Nanobody variants against a Streptomyces DUF317 protein

The target was a DUF317 domain-containing protein from Streptomyces: MDAPTARNRPPTHPRIPAPPPPARLALRPPSFPPGPVCGAWWPRSDDLEAELPGLAEAFADQKSRVTRIASHRETWSTAPRTLRVPGHTVQAAWLVSGCDPHSIRLFSRNLRRWDLLVIPPDTVDTTAARLMTAAADPTNHLTASALMAAERRRLPGNDTQ

The starting nanobody, numbered sequentially like the target, was: QVQLVESGGGLVQAGGSLRLSCAASGRSISNLNAGWFRQAPGKEREFVAAILKIGGKTYYADSVKGRFTISRDNAKNTVYLQMNSLKPEDTAVYYCAATNISGVPPDKGEWYTYWGQGTQVTVSS

In silico complex, binder last:
């Protein structure tokens, strides 16, 4: 009696979910003097646990592993003390004041530090492109918050700066 | 800063071939995504082809797929567009573009930070 073949097996080769897209990231080329940010990151959501793995992978190619982060608590939907990324955990420091609410700091074990503008996930593409270009410009002297403020002042059709 | 200079444009008969070159300076092209865009008179600029810095993955507009090939020579810091089986509708100014922004669609011009001045390609029937 083979009636248990009523188990509807999935196809022999089910589609494997695609890996997450690479982090949307722009990094400033080496320059002197260094600026307040070294680039910009445009996460796809406010869930840092979902978003950090892609960002951390981008820094693995630089032979420096991100081991700690610091970010403003209100930027993200949760604030865990540790976050899992492929191959290790990242310790998080959640700041309330005395930090730029539009930035994230990344640290490696070898004392390298990266400060990135965090672009809100719901930013429209053209605005995100301008912010990423500005944050990664080697002549940029603006902080993450100043970059966001400058973009807000640039209204469509109003300013020709 | 990155400067991009296109060359290799010109007049060619339909069915012919051209190879465009885009010489980069100021920064290694191996650290940038690179692309070609074109603009015909009276039309909006359109995507032609792109090559990503990691893995060398390539992308083509449907209108050029199978006829055009994008490539990169990191030693010469140059990106190429080999254009075969050219048609009159390929007539346009061709622009080389590059970007250090990653993780974004390679066929959208707003993601490209650096642009060349363009080279004219004219395909006669």

All structures and binding effects here are computed predictions that only experiments could confirm.

The first variant carried V104R, at a CDR3 valine that rested against the target's R24. It was predicted to impair binding severely and gave no reliable complex. Repulsion between the two arginines was a likely cause. The starting design remained the template, the best design so far.

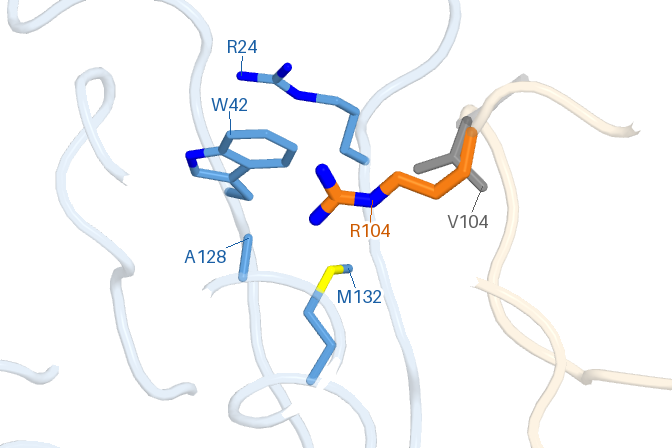
V104R laid onto the template's pose near target R24 and W42, with the old side chain gray, the new one orange and target residues blue. Each close-up shows one of several predicted models, with close polar atoms joined by dashes; a bond that most other predictions lack is treated as absent in the text.

Next came S102T, G109A and W111Y, all in CDR3. S102 had hydrogen-bonded to the backbone of target L25, G109 had no stable contact, and W111 lay against target W42, D125, A128 and A129. The combination was predicted to improve binding and became the template. T102 kept the hydrogen bonds, A109 made no lasting contact, and Y111 kept all but A128. Threonine may have favored an extended backbone beside the target strand, but no mutation could be credited individually.

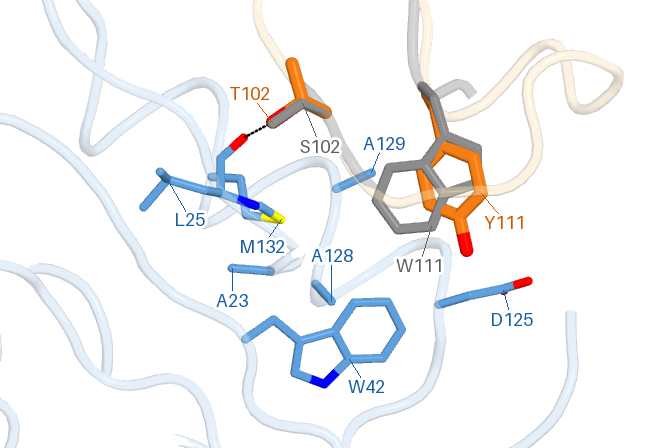
W111Y and S102T with target L25, W42, D125 and A129.

N100D, P105Y and Y111L changed an asparagine hydrogen-bonded to the backbone of target L27, a proline with no regular partner, and the tyrosine against target W42, D125 and A129. The model predicted greatly impaired binding. The nanobody shifted, and its CDR1 residue R27 left target P29. D100 lost the hydrogen bond and only grazed L25 and A26, Y105 brushed R44, and L111 no longer reached D125. These losses may have added up.

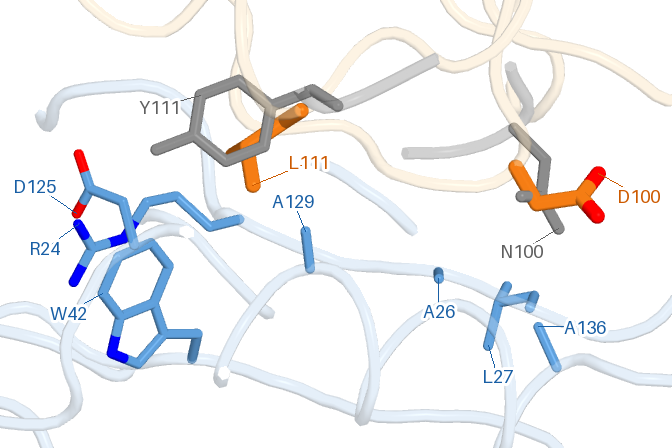
Y111L and N100D with target A26, L27, W42 and D125.

G103T was paired with P105L. The glycine's backbone had hydrogen-bonded to target R44, while the proline had no lasting contact. Predicted binding was badly impaired, and the nanobody could not be placed with confidence. Glycine permits unusual backbone angles and proline stiffens a loop, so either change could have distorted CDR3.

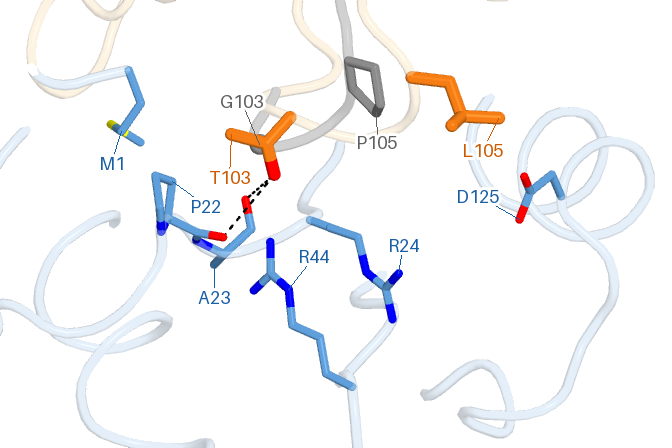
G103T and P105L with target A23, R24 and R44.

G103K replaced the same glycine, alongside T113V at a CDR3 threonine touching target T133. This pair was predicted to impair binding heavily, and no dependable complex emerged. Lysine may have been too bulky or repelled by target R44, though the lost threonine hydroxyl could also have mattered.

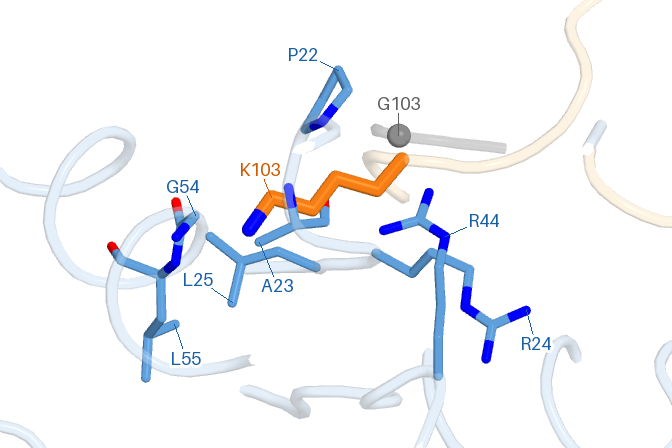
G103K laid onto the template's pose near target R24, L25 and R44.

T102N, Y111R and T113I altered the binder's contacts with the target's L25 backbone, its W42 patch and its T133, respectively. The prediction was a large impairment of binding, with the arrangement left uncertain. Trading an aromatic ring for a charge beside W42 was one plausible cause among the three.

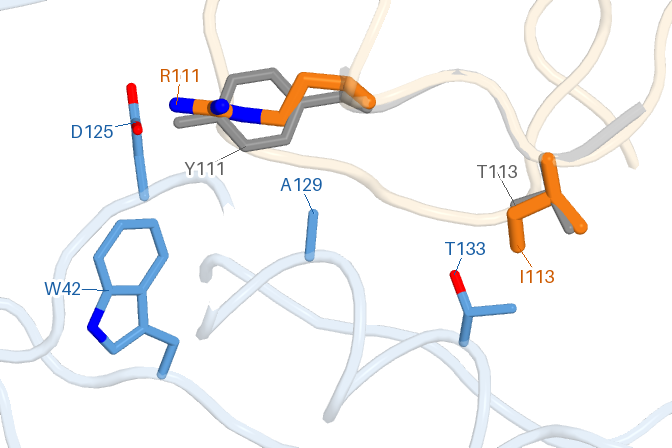
Y111R and T113I laid onto the template's pose near target W42, D125, A129 and T133.

Another variant combined T102Q, V104E and E110T. T102 had bonded to target L25 and V104 had leaned on R24, while E110, also in CDR3, touched T126 and sat near the like-charged D125. Together they were predicted to impair binding. Q102 kept only the backbone-to-backbone bond, E104 added a salt bridge to R24, and T110 touched D125 and T126. The seemingly better charge pairing was not enough, perhaps because glutamine suited the strand less well or glutamate was costly to desolvate.

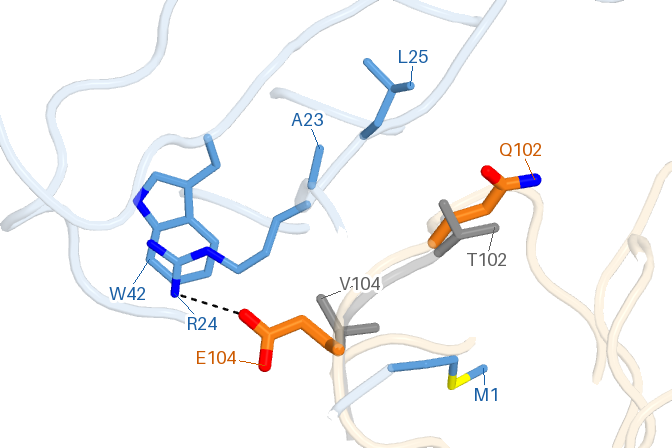
T102Q and V104E with target A23, R24 and L25.

I101D and Y111N replaced a CDR3 isoleucine nestled against target A129 and M132 and the tyrosine beside target W42. Binding was predicted to be sharply impaired, with no trustworthy placement. Small polar side chains probably could not cover this largely nonpolar surface.

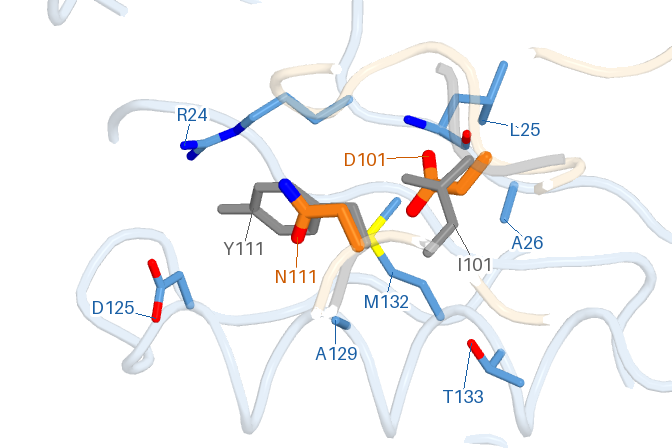
I101D and Y111N laid onto the template's pose near target D125, A129 and M132.

N100Q, T102M and G103Y changed three residues hydrogen-bonded to target L27, L25 and R44, respectively. They were predicted to impair binding greatly, and the model found no convincing complex. Three larger side chains may have crowded the stretch of CDR3 along the target strand.

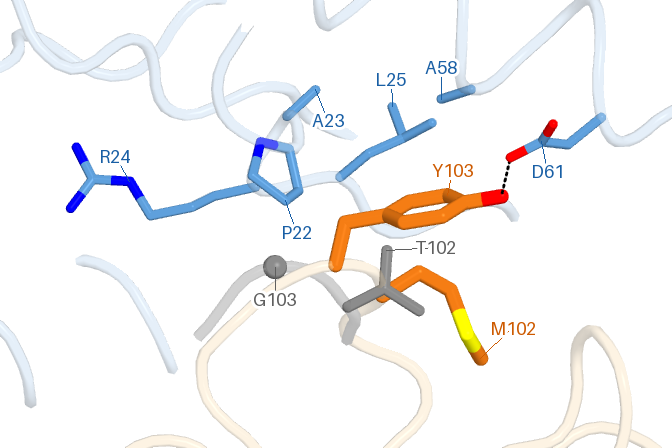
G103Y and T102M with target A23, R24 and L25.

Y111D was tried alone, at the ring contacting target W42, D125 and A129. A severe impairment of binding was predicted, and the binder's position became unreliable. Aspartate removed the ring and would have brought negative charge near D125, either of which could explain the result.

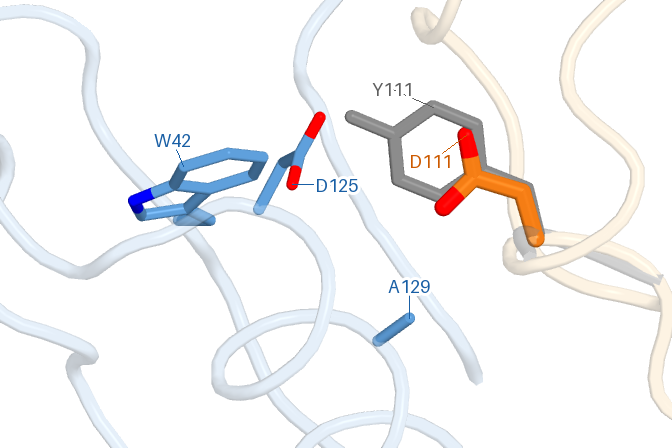
Y111D laid onto the template's pose near target W42, D125 and A129.

I101K and Y111F revisited the isoleucine against target A129 and M132 and the tyrosine against target W42, D125 and A129. The pair was predicted to impair binding markedly. The nanobody moved, with K101 keeping M132, losing A129 and hydrogen-bonding to T133, while F111 retained the tyrosine's partners. A charge on the nonpolar patch seemed the likelier problem, but the missing tyrosine hydroxyl was not tested separately.

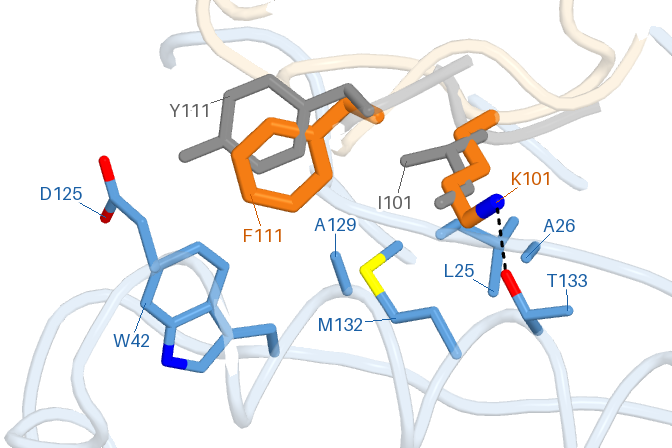
I101K and Y111F with target W42, A129, M132 and T133.

A34S, at a CDR1 alanine with no stable target contact, came with T102I, at the threonine bonded to the backbone of target L25. Improved binding was predicted, and this variant took over as the template. S34 still had no regular partner. I102 gave up one hydrogen bond but kept the backbone pairing and gained nonpolar contact with L25. Isoleucine, beta-branched like threonine, probably suited the strand, although A34S may have contributed.

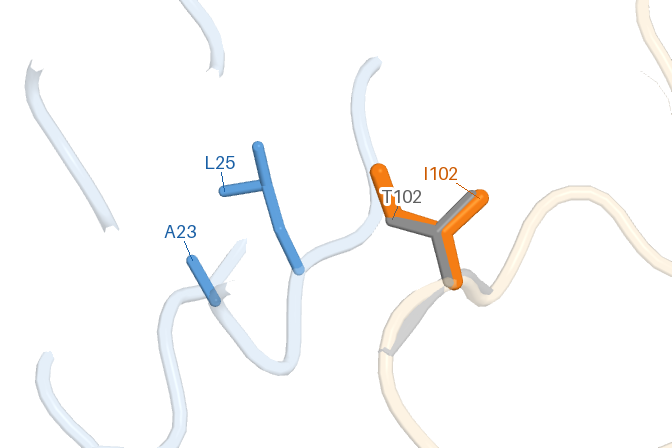
T102I with target A23 and L25.

N100Y, I101W and T113H put rings where binder residues had met target L27, the A129 and M132 patch, and T133, respectively. The model predicted strongly impaired binding and could not settle on a complex. There may have been too little room for so much added bulk.

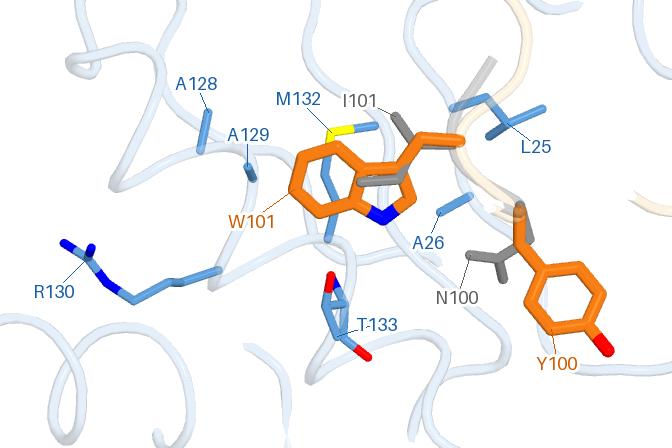
I101W and N100Y laid onto the template's pose near target L25, A129, M132 and T133.

E110V, on its own, replaced the glutamate that touched target T126 and lay close to D125. It was predicted to improve binding and was carried into the template. V110 sat against both residues, so relief of charge repulsion, together with closer packing, was the likely reason. The earlier E110T had also removed the charge, but its companion mutations may have masked any benefit.

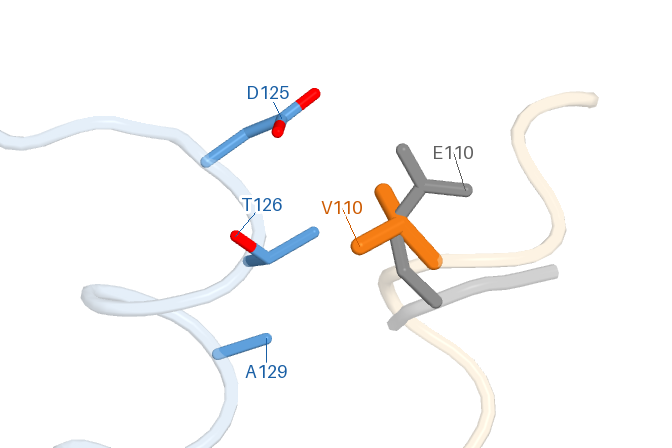
E110V with target D125, T126 and A129.

I101V and I102L changed the isoleucines touching target A129 and M132 and target L25, respectively. These conservative mutations were predicted to impair binding. V101 reached only M132, and L102 kept the backbone bond but lost the packing against L25. Side-chain length and branching apparently mattered beyond hydrophobicity, though the two effects were not separated.

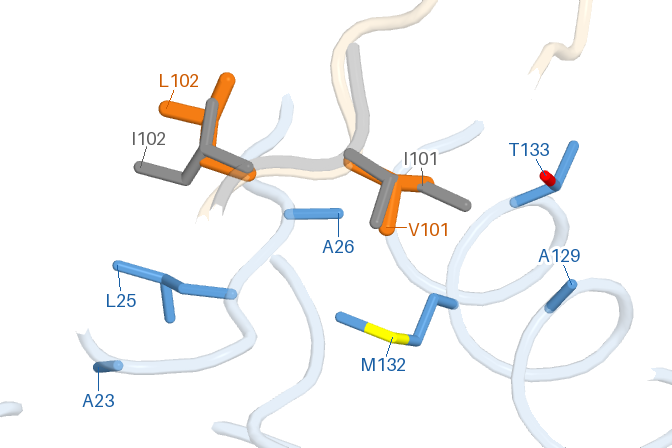
I101V and I102L with target L25, A129 and M132.

The best design overall was the E110V variant, which differed from the start by A34S, S102I, G109A, E110V and W111Y. It had a confidently modelled interface and was predicted to bind far better than the start.

Its sequence was: QVQLVESGGGLVQAGGSLRLSCAASGRSISNLNSGWFRQAPGKEREFVAAILKIGGKTYYADSVKGRFTISRDNAKNTVYLQMNSLKPEDTAVYYCAATNIIGVPPDKAVYYTYWGQGTQVTVSS

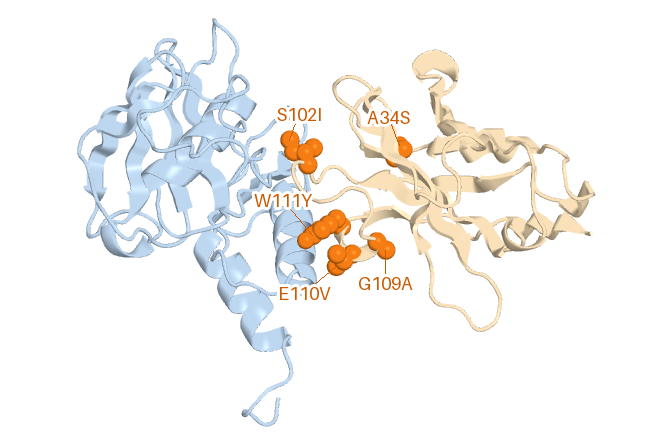
The final complex, with the target pale blue, the binder pale orange and side chains that differ from the start as orange spheres.

The predictions favored a CDR3 that paired with the target's L25 strand and covered the nearby helix. On the binder, they preferred isoleucine at 101 against target A129 and M132, beta-branched isoleucine at 102 against L25, and glycine at 103 for the backbone bond to R44. They also favored valine at 104 beside R24, an uncharged valine at 110 against D125 and T126, and an aromatic residue at 111 against W42, with tyrosine in the best design. Binder T113 hydrogen-bonded to target T133, and binder R27 touched target P29. Binder N100 and P105 were retained without being tested alone, and the former's bond to target L27 was not evident in the final model. The clearest things to avoid were positive charge at binder position 104 and negative charge at 110 or 111. Variants with charge at 101 or any side chain at 103 also had much weaker predicted binding, though always alongside other mutations.